# Side-chain replacements in a minibinder against a DUF2378 family protein

Target, a DUF2378 family protein from Myxococcaceae (possibly one domain of it): MVRAVMFEALFLHGVRATEALEEAMRAEGVDLRALKPEYPWVTYNRCVDLTWKHLFPDLSAEQGRRELGRAFVRGFTRTLLGGAVVAGQPVLGPARYLKRFPDHLRLDSSRLRVTPIQVGERAFRMEFRNEIPVTPDFMVGVLEEGLRLTRTEANFTVERHSPMSFDLHIAW

Starting minibinder, 83 residues: MSEKAERLFEELKRRVEELFEEFDEKYGMDPEEKEYHKGRAMQQLEMFAGDIEIVNDDEDAEYVFAAFVKLVRRMLERLIASR

This is the structural model for those sequences.
Amino acid sequence: MVRAVMFEALFLHGVRATEALEEAMRAEGVDLRALKPEYPWVTYNRCVDLTWKHLFPDLSAEQGRRELGRAFVRGFTRTLLGGAVVAGQPVLGPARYLKRFPDHLRLDSSRLRVTPIQVGERAFRMEFRNEIPVTPDFMVGVLEEGLRLTRTEANFTVERHSPMSFDLHIAW
Amino acid sequence: MSEKAERLFEELKRRVEELFEEFDEKYGMDPEEKEYHKGRAMQQLEMFAGDIEIVNDDEDAEYVFAAFVKLVRRMLERLIASR
């Protein structure tokens, strides 16, 4: 299940939903004006795909999802939860951010599982072994924008193993 | 959760309740809208409890407490202003 704040972060703050997009999301059972406490993960993913197709029609699926991952992080800081987290903690270095990333995923009740492995002073492998199918592009966007909060521009390489399993190779 | 973190969490819940009552008394809030937004705030407070435990310094914990309360107040001010 995905909690309402994740919908708020992306769809209310991260992007500016059009009337047509809001109607399409309502057809998926999501009313942005009256969010339920939580939704199935598949519902969140369908809304993500509706959104990049509607707002970024000239981008590839990969780049559209990556853009929405960045938008999620920007929007998250505008929620009560995200604002409090950012306000109460100093900016961490990129290594500490990546090591703590699994704790940030615990704020989401999704079946995402990540293991951070430091492979160099400025290089990580983030091993995702999920319980649901997830494209890596959204997660690349999330990590990219999150690392920017640590003033870090990183390079990402995706190694896919299956619909539910991938590694992100991150260097800066 | 540590005993201190539990105390801080319960105090934060109480302060959020007080803010909603303060704004309801001052401006009048539609009961369904009030309960909706309070429910949203309380869910996010529950999620935030994990971060309260990560903050091990009393001064940092009190700072985070004040920040959450301030953000709830700003959200309520925006709700009233948008009427």

In the starting model, binder helix 2 lay across target Arg3, Ala4, Val5 and Glu8, reaching the target loop around Leu35 and the target helix that begins at Leu80. Binder helix 3 followed that largely nonpolar helix as far as target Gly88. All structures and binding outcomes here were computed, and none was checked by experiment.

Each variant was made from the best design at that point, called the parent.

## Helix 2 and the edge of helix 3

D51Y replaced a binder aspartate that had no steady contact with the target. This variant was predicted to bind more avidly than the starting design and became the parent. Tyr51 lay against target Val85, His104 and Leu107, so the ring probably covered a partly nonpolar patch that a short, charged side chain could not use.

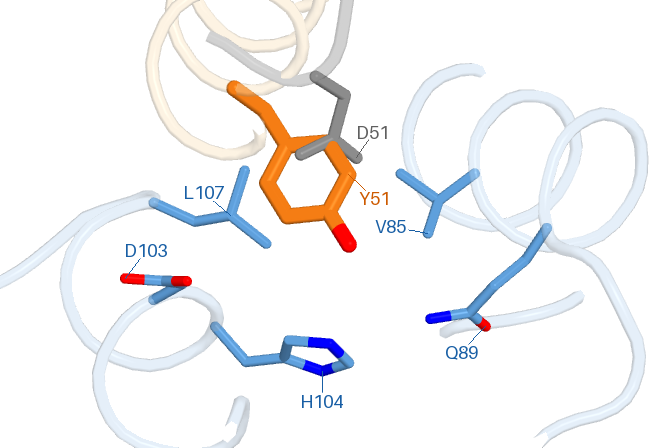
D51Y near target Val85, His104 and Leu107, with the old side chain gray, the new one orange and target residues blue. Dashes in these pictures mark polar contacts in a single prediction; the discussion ignores those that don't recur across predictions.

R40W/Q43Y changed binder Arg40, which touched target Ala4 and formed a salt bridge with Glu8, and binder Gln43, which touched target Arg3 and hydrogen-bonded to the Pro37 backbone. The model expected greatly diminished binding. No reliable pose emerged, so lost polar contacts and added bulk were both plausible causes, at either position.

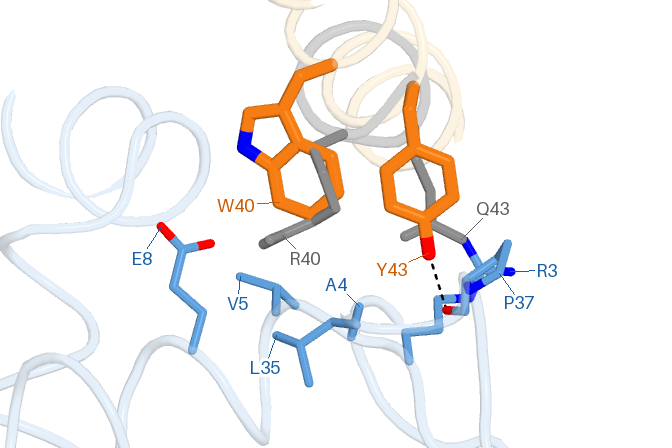
R40W/Q43Y with target Arg3, Ala4, Glu8 and Pro37.

Y63R replaced a helix 3 tyrosine resting on target Ala87. Predicted association was on par with the parent, which was retained. Arg63 hydrogen-bonded to the backbone of target Ala87 and touched Gly88, apparently an even trade.

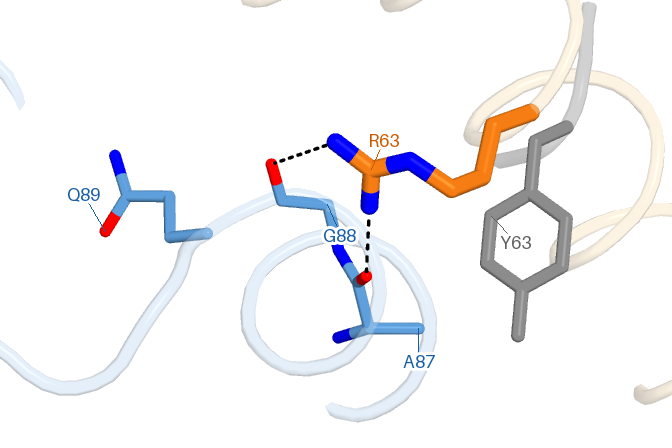
Y63R with target Ala87, Gly88 and Gln89.

M47D/V55K altered binder Met47, nestled among target Arg3, Val5, Leu81 and Asp108, and binder Val55, which had no consistent partner. Computed affinity went down. Asp47 formed a salt bridge with target Arg3 but no longer reached Val5 or Asp108, while Lys55 sat near target Arg100. Reduced packing, repulsion between positive charges or both may have been responsible.

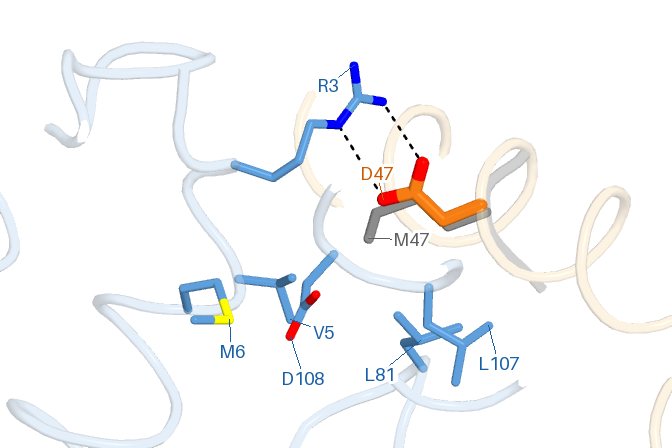
M47D with target Arg3, Val5, Leu81 and Asp108.

Q44A/A67V changed binder Gln44, which contacted target Val5, Leu80 and Leu81 and hydrogen-bonded to both leucine backbones, and binder Ala67, which grazed target Ala87. The variant was predicted to attach less firmly. Val67 settled against Ala87, but Ala44 only brushed the leucines. Losing the hydrogen bonds was a likely cost, although the replacements were not tested separately.

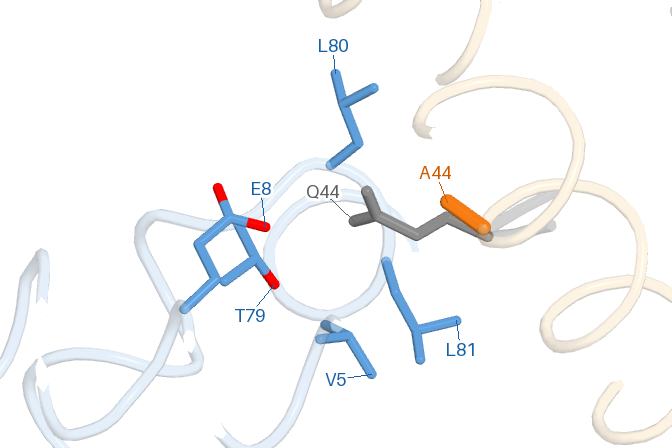
Q44A with target Val5, Leu80 and Leu81.

## Around target Val85, Gly88 and Arg100

D60E lengthened a binder aspartate that lacked any lasting target contact. The variant was expected to bind about as avidly as the parent and was not kept. Glu60 formed a salt bridge with target Arg100, and both it and binder Tyr63 touched target Gly88. The contacts did not explain the lack of gain.

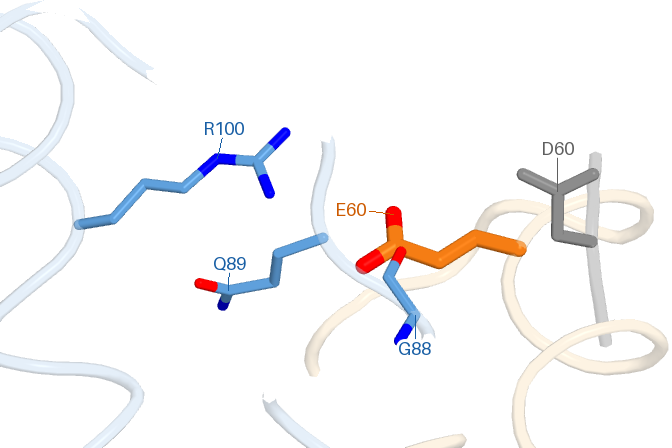
D60E with target Gly88, Gln89 and Arg100.

F48A/Y63R removed two binder rings: Phe48, against target Leu81, Ala84 and Val85, and Tyr63, against target Ala87. The model expected improved binding, and both replacements were carried forward. Ala48 hardly reached Leu81, Arg63 hydrogen-bonded to the target Gly88 backbone, and binder Ala67 now met Ala84. Binder Gln43 and Gln44 lost their packing against target Arg3 and Leu80, respectively.

Since Y63R alone had been neutral on the same parent, the gain pointed to F48A, by itself or in concert with Arg63. A smaller side chain may have let helix 3 settle better against the target.

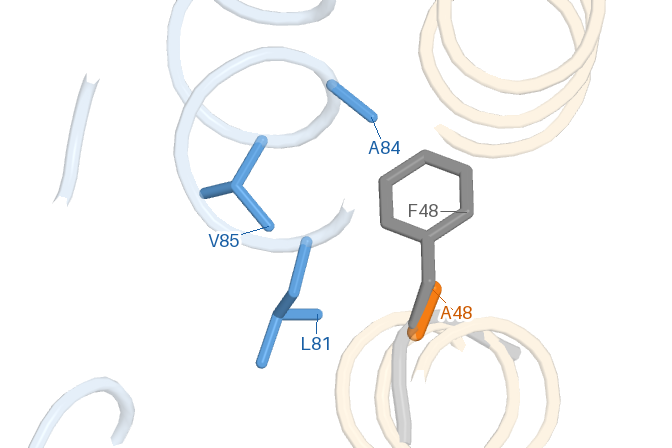
F48A with target Leu81, Ala84 and Val85.

I54Y replaced a binder isoleucine lying against target Asp103 and Arg106. Modelled association was comparable to the parent's, and Ile54 stayed. Tyr54 kept only the Arg106 contact, suggesting that a ring had little to add here.

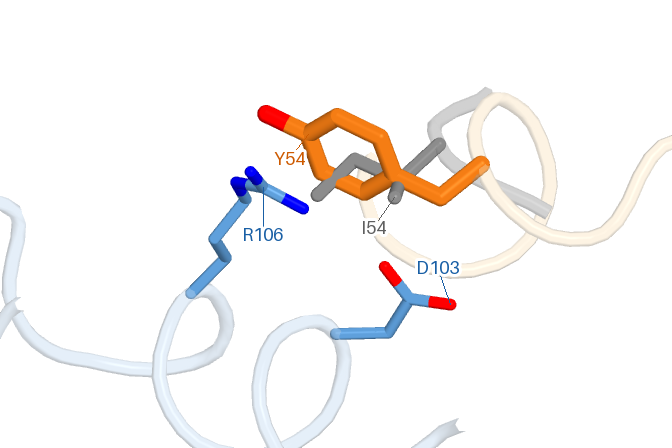
I54Y with target Asp103 and Arg106.

A48W/R63T changed binder Ala48, just within reach of target Leu81, and binder Arg63, bonded to the target Gly88 backbone. Predicted affinity fell. Trp48 reached target Val85, but Thr63 made no steady contact and binder Ala67 left target Ala84. Bulk at 48 may have held helix 3 away, and threonine was probably too short to stand in for arginine.

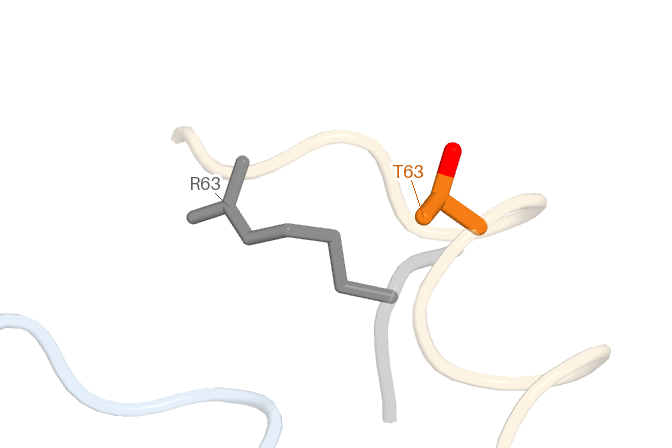
R63T with the old binder laid onto the new pose and no target residue close enough to draw.

## Facing target Leu80 through Val85

Q44F replaced the binder glutamine that hydrogen-bonded to the backbones of target Leu80 and Leu81. The variant was predicted to attach far less firmly and could not be placed with confidence. Backbone groups in a helix's first turn often need polar partners, a role that phenylalanine cannot fill.

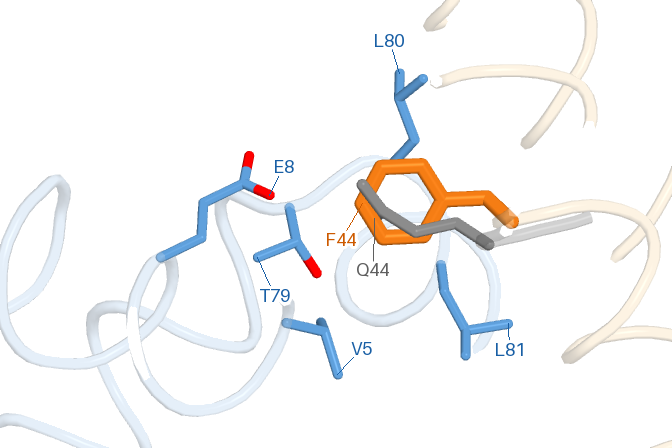
Q44F with target Val5, Thr79, Leu80 and Leu81.

Q44I/V72A changed the same glutamine along with binder Val72, which leaned on target Leu80. This variant was expected to bind far less avidly, and its pose was also uncertain. V72A may have contributed, but every variant lacking Gln44 had fared worse, consistent with a need for its amide.

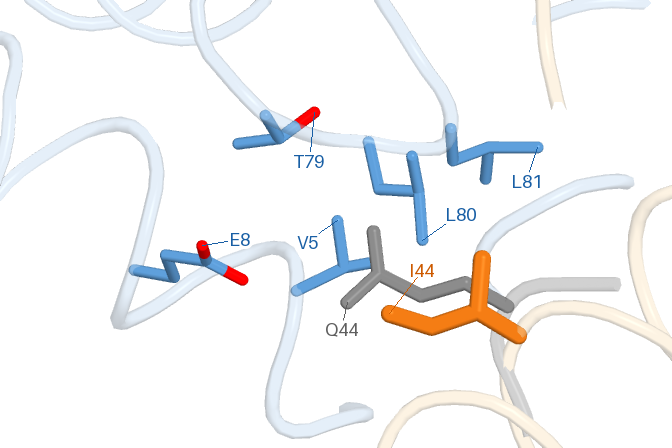
Q44I with target Val5, Thr79, Leu80 and Leu81.

V64F enlarged a binder valine touching target Ala84 and Gly88. The model expected essentially unaltered binding, so the parent stood. Phe64 contacted target Leu81, Ala84 and Val85, while binder Arg63 lost its backbone hydrogen bond, perhaps cancelling any benefit.

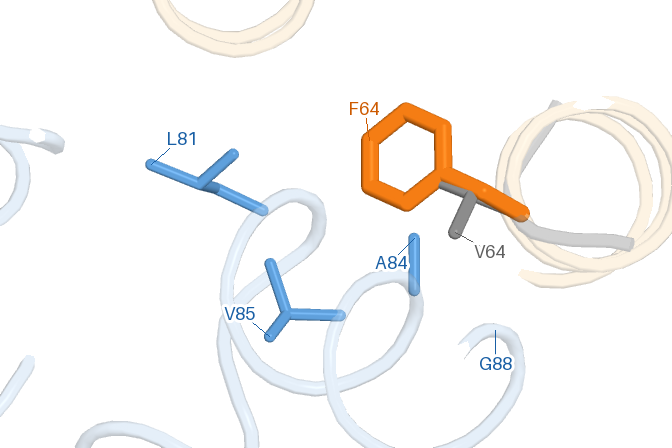
V64F with target Leu81, Ala84, Val85 and Gly88.

M47L replaced the binder methionine lying across target Arg3, Val5 and Leu81. Predicted association matched the parent's closely, and Met47 was retained. Leu47 kept the Arg3 and Leu81 contacts, suggesting that another nonpolar side chain could serve even without reaching Val5.

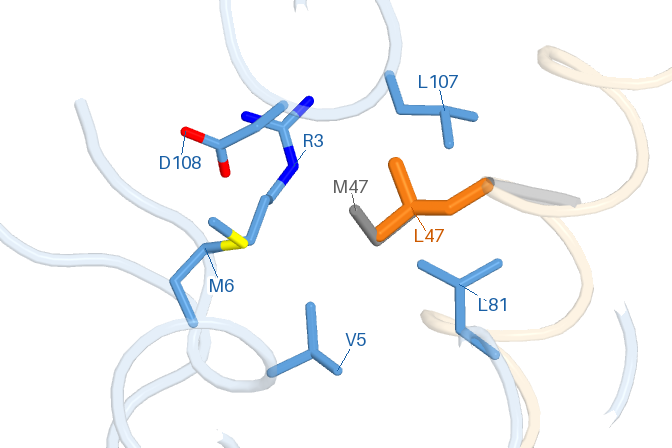
M47L with target Arg3, Val5 and Leu81.

Y51F removed the hydroxyl from binder Tyr51, which in this parent touched target Val85, Gln89, Asp103, His104 and Leu107 and hydrogen-bonded to Gln89. Computed affinity was about flat, and Tyr51 stayed. Phe51 still met Val85, Gln89 and Leu107, so the ring seemed to matter more than the hydrogen bond.

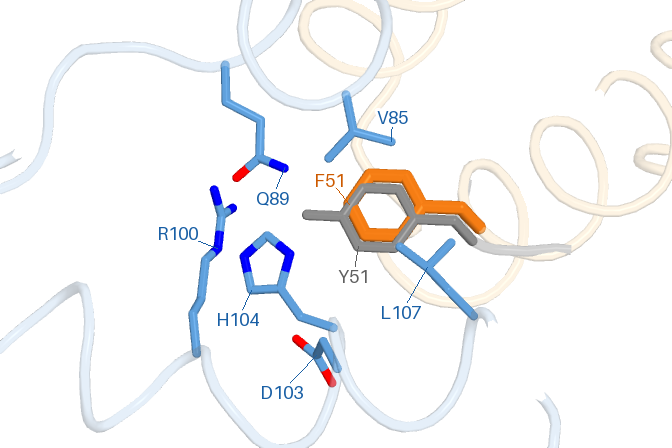
Y51F with target Val85, Gln89, His104 and Leu107.

A41I enlarged a binder alanine that only skimmed target Leu80. The variant was predicted to attach much less firmly. Ile41 pressed against Leu80, and binder Gln44 lost its hydrogen bond to that residue's backbone. The added bulk probably disturbed the neighbouring polar anchor.

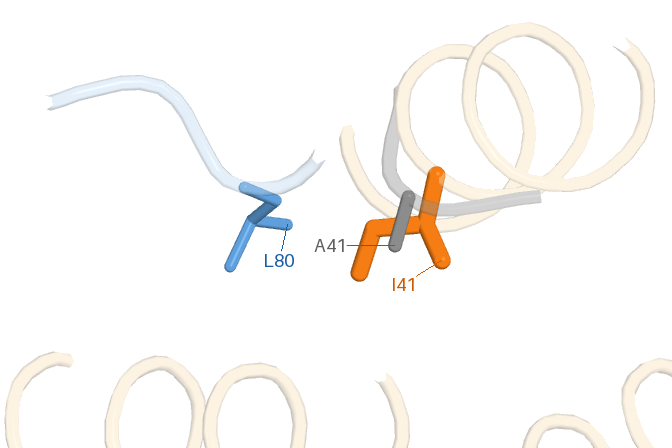
A41I with target Leu80.

## Helix 3 and the target loop after Gly88

D60E was tried again, now on the parent carrying F48A/Y63R, where binder Asp60 lightly touched target Gly88 and Arg100. The variant was predicted to bind more avidly and became the parent. Glu60 lay against target Gly88 and Gln89 and formed a salt bridge with Arg100, while binder Tyr51 switched its hydrogen bond from Gln89 to Arg100. The salt bridge had also appeared in the earlier, neutral test, so its value probably depended on how the surrounding interface was seated.

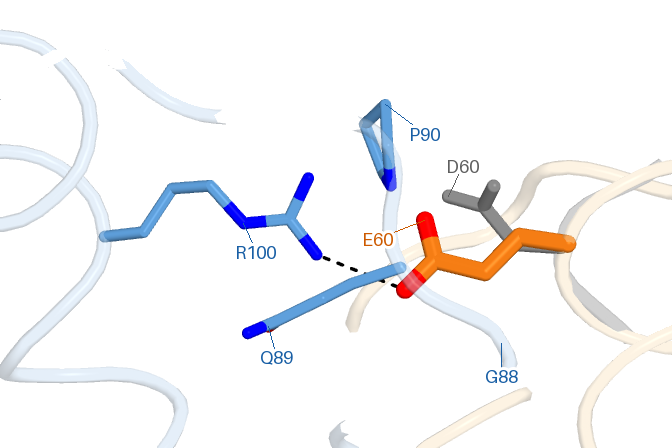
D60E with target Gly88, Gln89, Pro90 and Arg100.

E60K/F68I reversed the charge of binder Glu60, the partner of target Arg100, and trimmed binder Phe68, which covered target Leu80 and Ala84. The model expected sharply diminished binding. Ile68 kept both partners, but Lys60 placed a positive charge beside Arg100, and the hydrogen bonds from binder Tyr51 to Arg100 and binder Arg63 to target Gly88 disappeared. Repulsion was a plausible cause, though a cost from F68I could not be excluded.

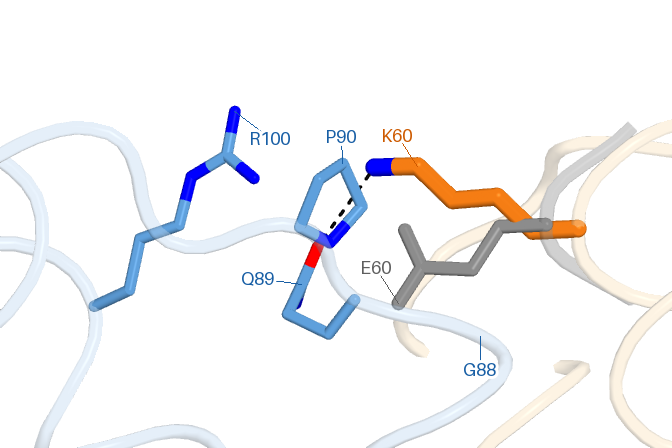
E60K with target Gly88, Gln89, Pro90 and Arg100.

A48F/R63K restored the ring at binder position 48, where alanine grazed target Leu81, and replaced the binder arginine bonded to target Gly88. Predicted affinity dropped. Phe48 made scant contact with Leu81, and Lys63 touched Gly88 without the hydrogen bond. Either change may have outweighed the packing gained elsewhere on helix 3.

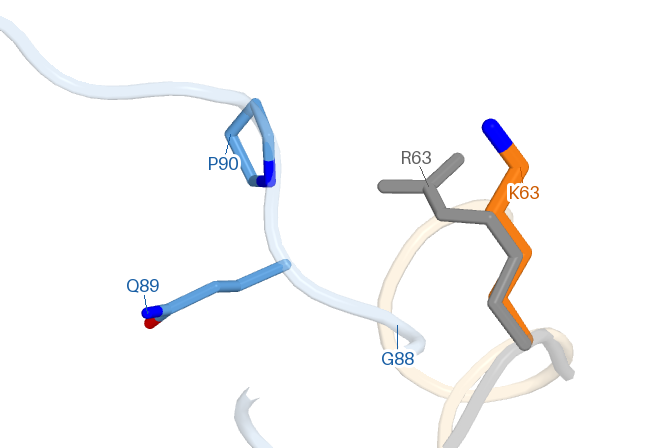
R63K with target Gly88, Gln89 and Pro90.

## The whole interface

The best design carried F48A/D51Y/D60E/Y63R. It was predicted to bind far better than the start, with a confidently modelled interface.

Final sequence: MSEKAERLFEELKRRVEELFEEFDEKYGMDPEEKEYHKGRAMQQLEMAAGYIEIVNDDEEAERVFAAFVKLVRRMLERLIASR

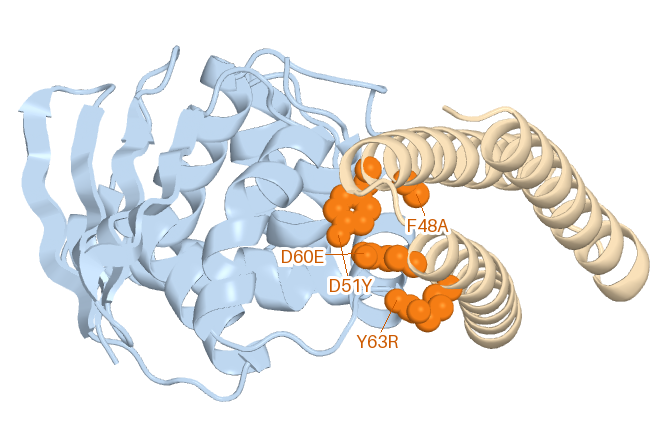
The final complex, with the target pale blue, the binder pale orange and the side chains that differ from the start as orange spheres.

On binder helix 2, the predictions favored glutamine at 44 to hydrogen-bond with the backbone of target Leu80 and Leu81, a nonpolar methionine or leucine at 47, and an aromatic ring at 51 against target Val85 and Leu107. They also favored keeping binder Arg40 and Gln43 as polar partners for target Glu8 and the Pro37 backbone, although those two were only tested together.

On binder helix 3, they favored glutamate at 60 facing target Arg100, in combination with arginine at 63 and a small alanine at 48 on the adjacent helix. Binder Val64, Ala67, Phe68, Leu71, Val72 and Met75 supplied a nonpolar face along target Leu80 to Gly88.

The predictions argued against bulk at binder positions 41 and probably 48, nonpolar residues at 44 and, on the evidence of paired replacements, aspartate at 47 or lysine near target Arg100. Larger rings at binder positions 54 and 64 brought no predicted gain, so added packing was favored only where it reached useful surface and left the backbone hydrogen bonds intact.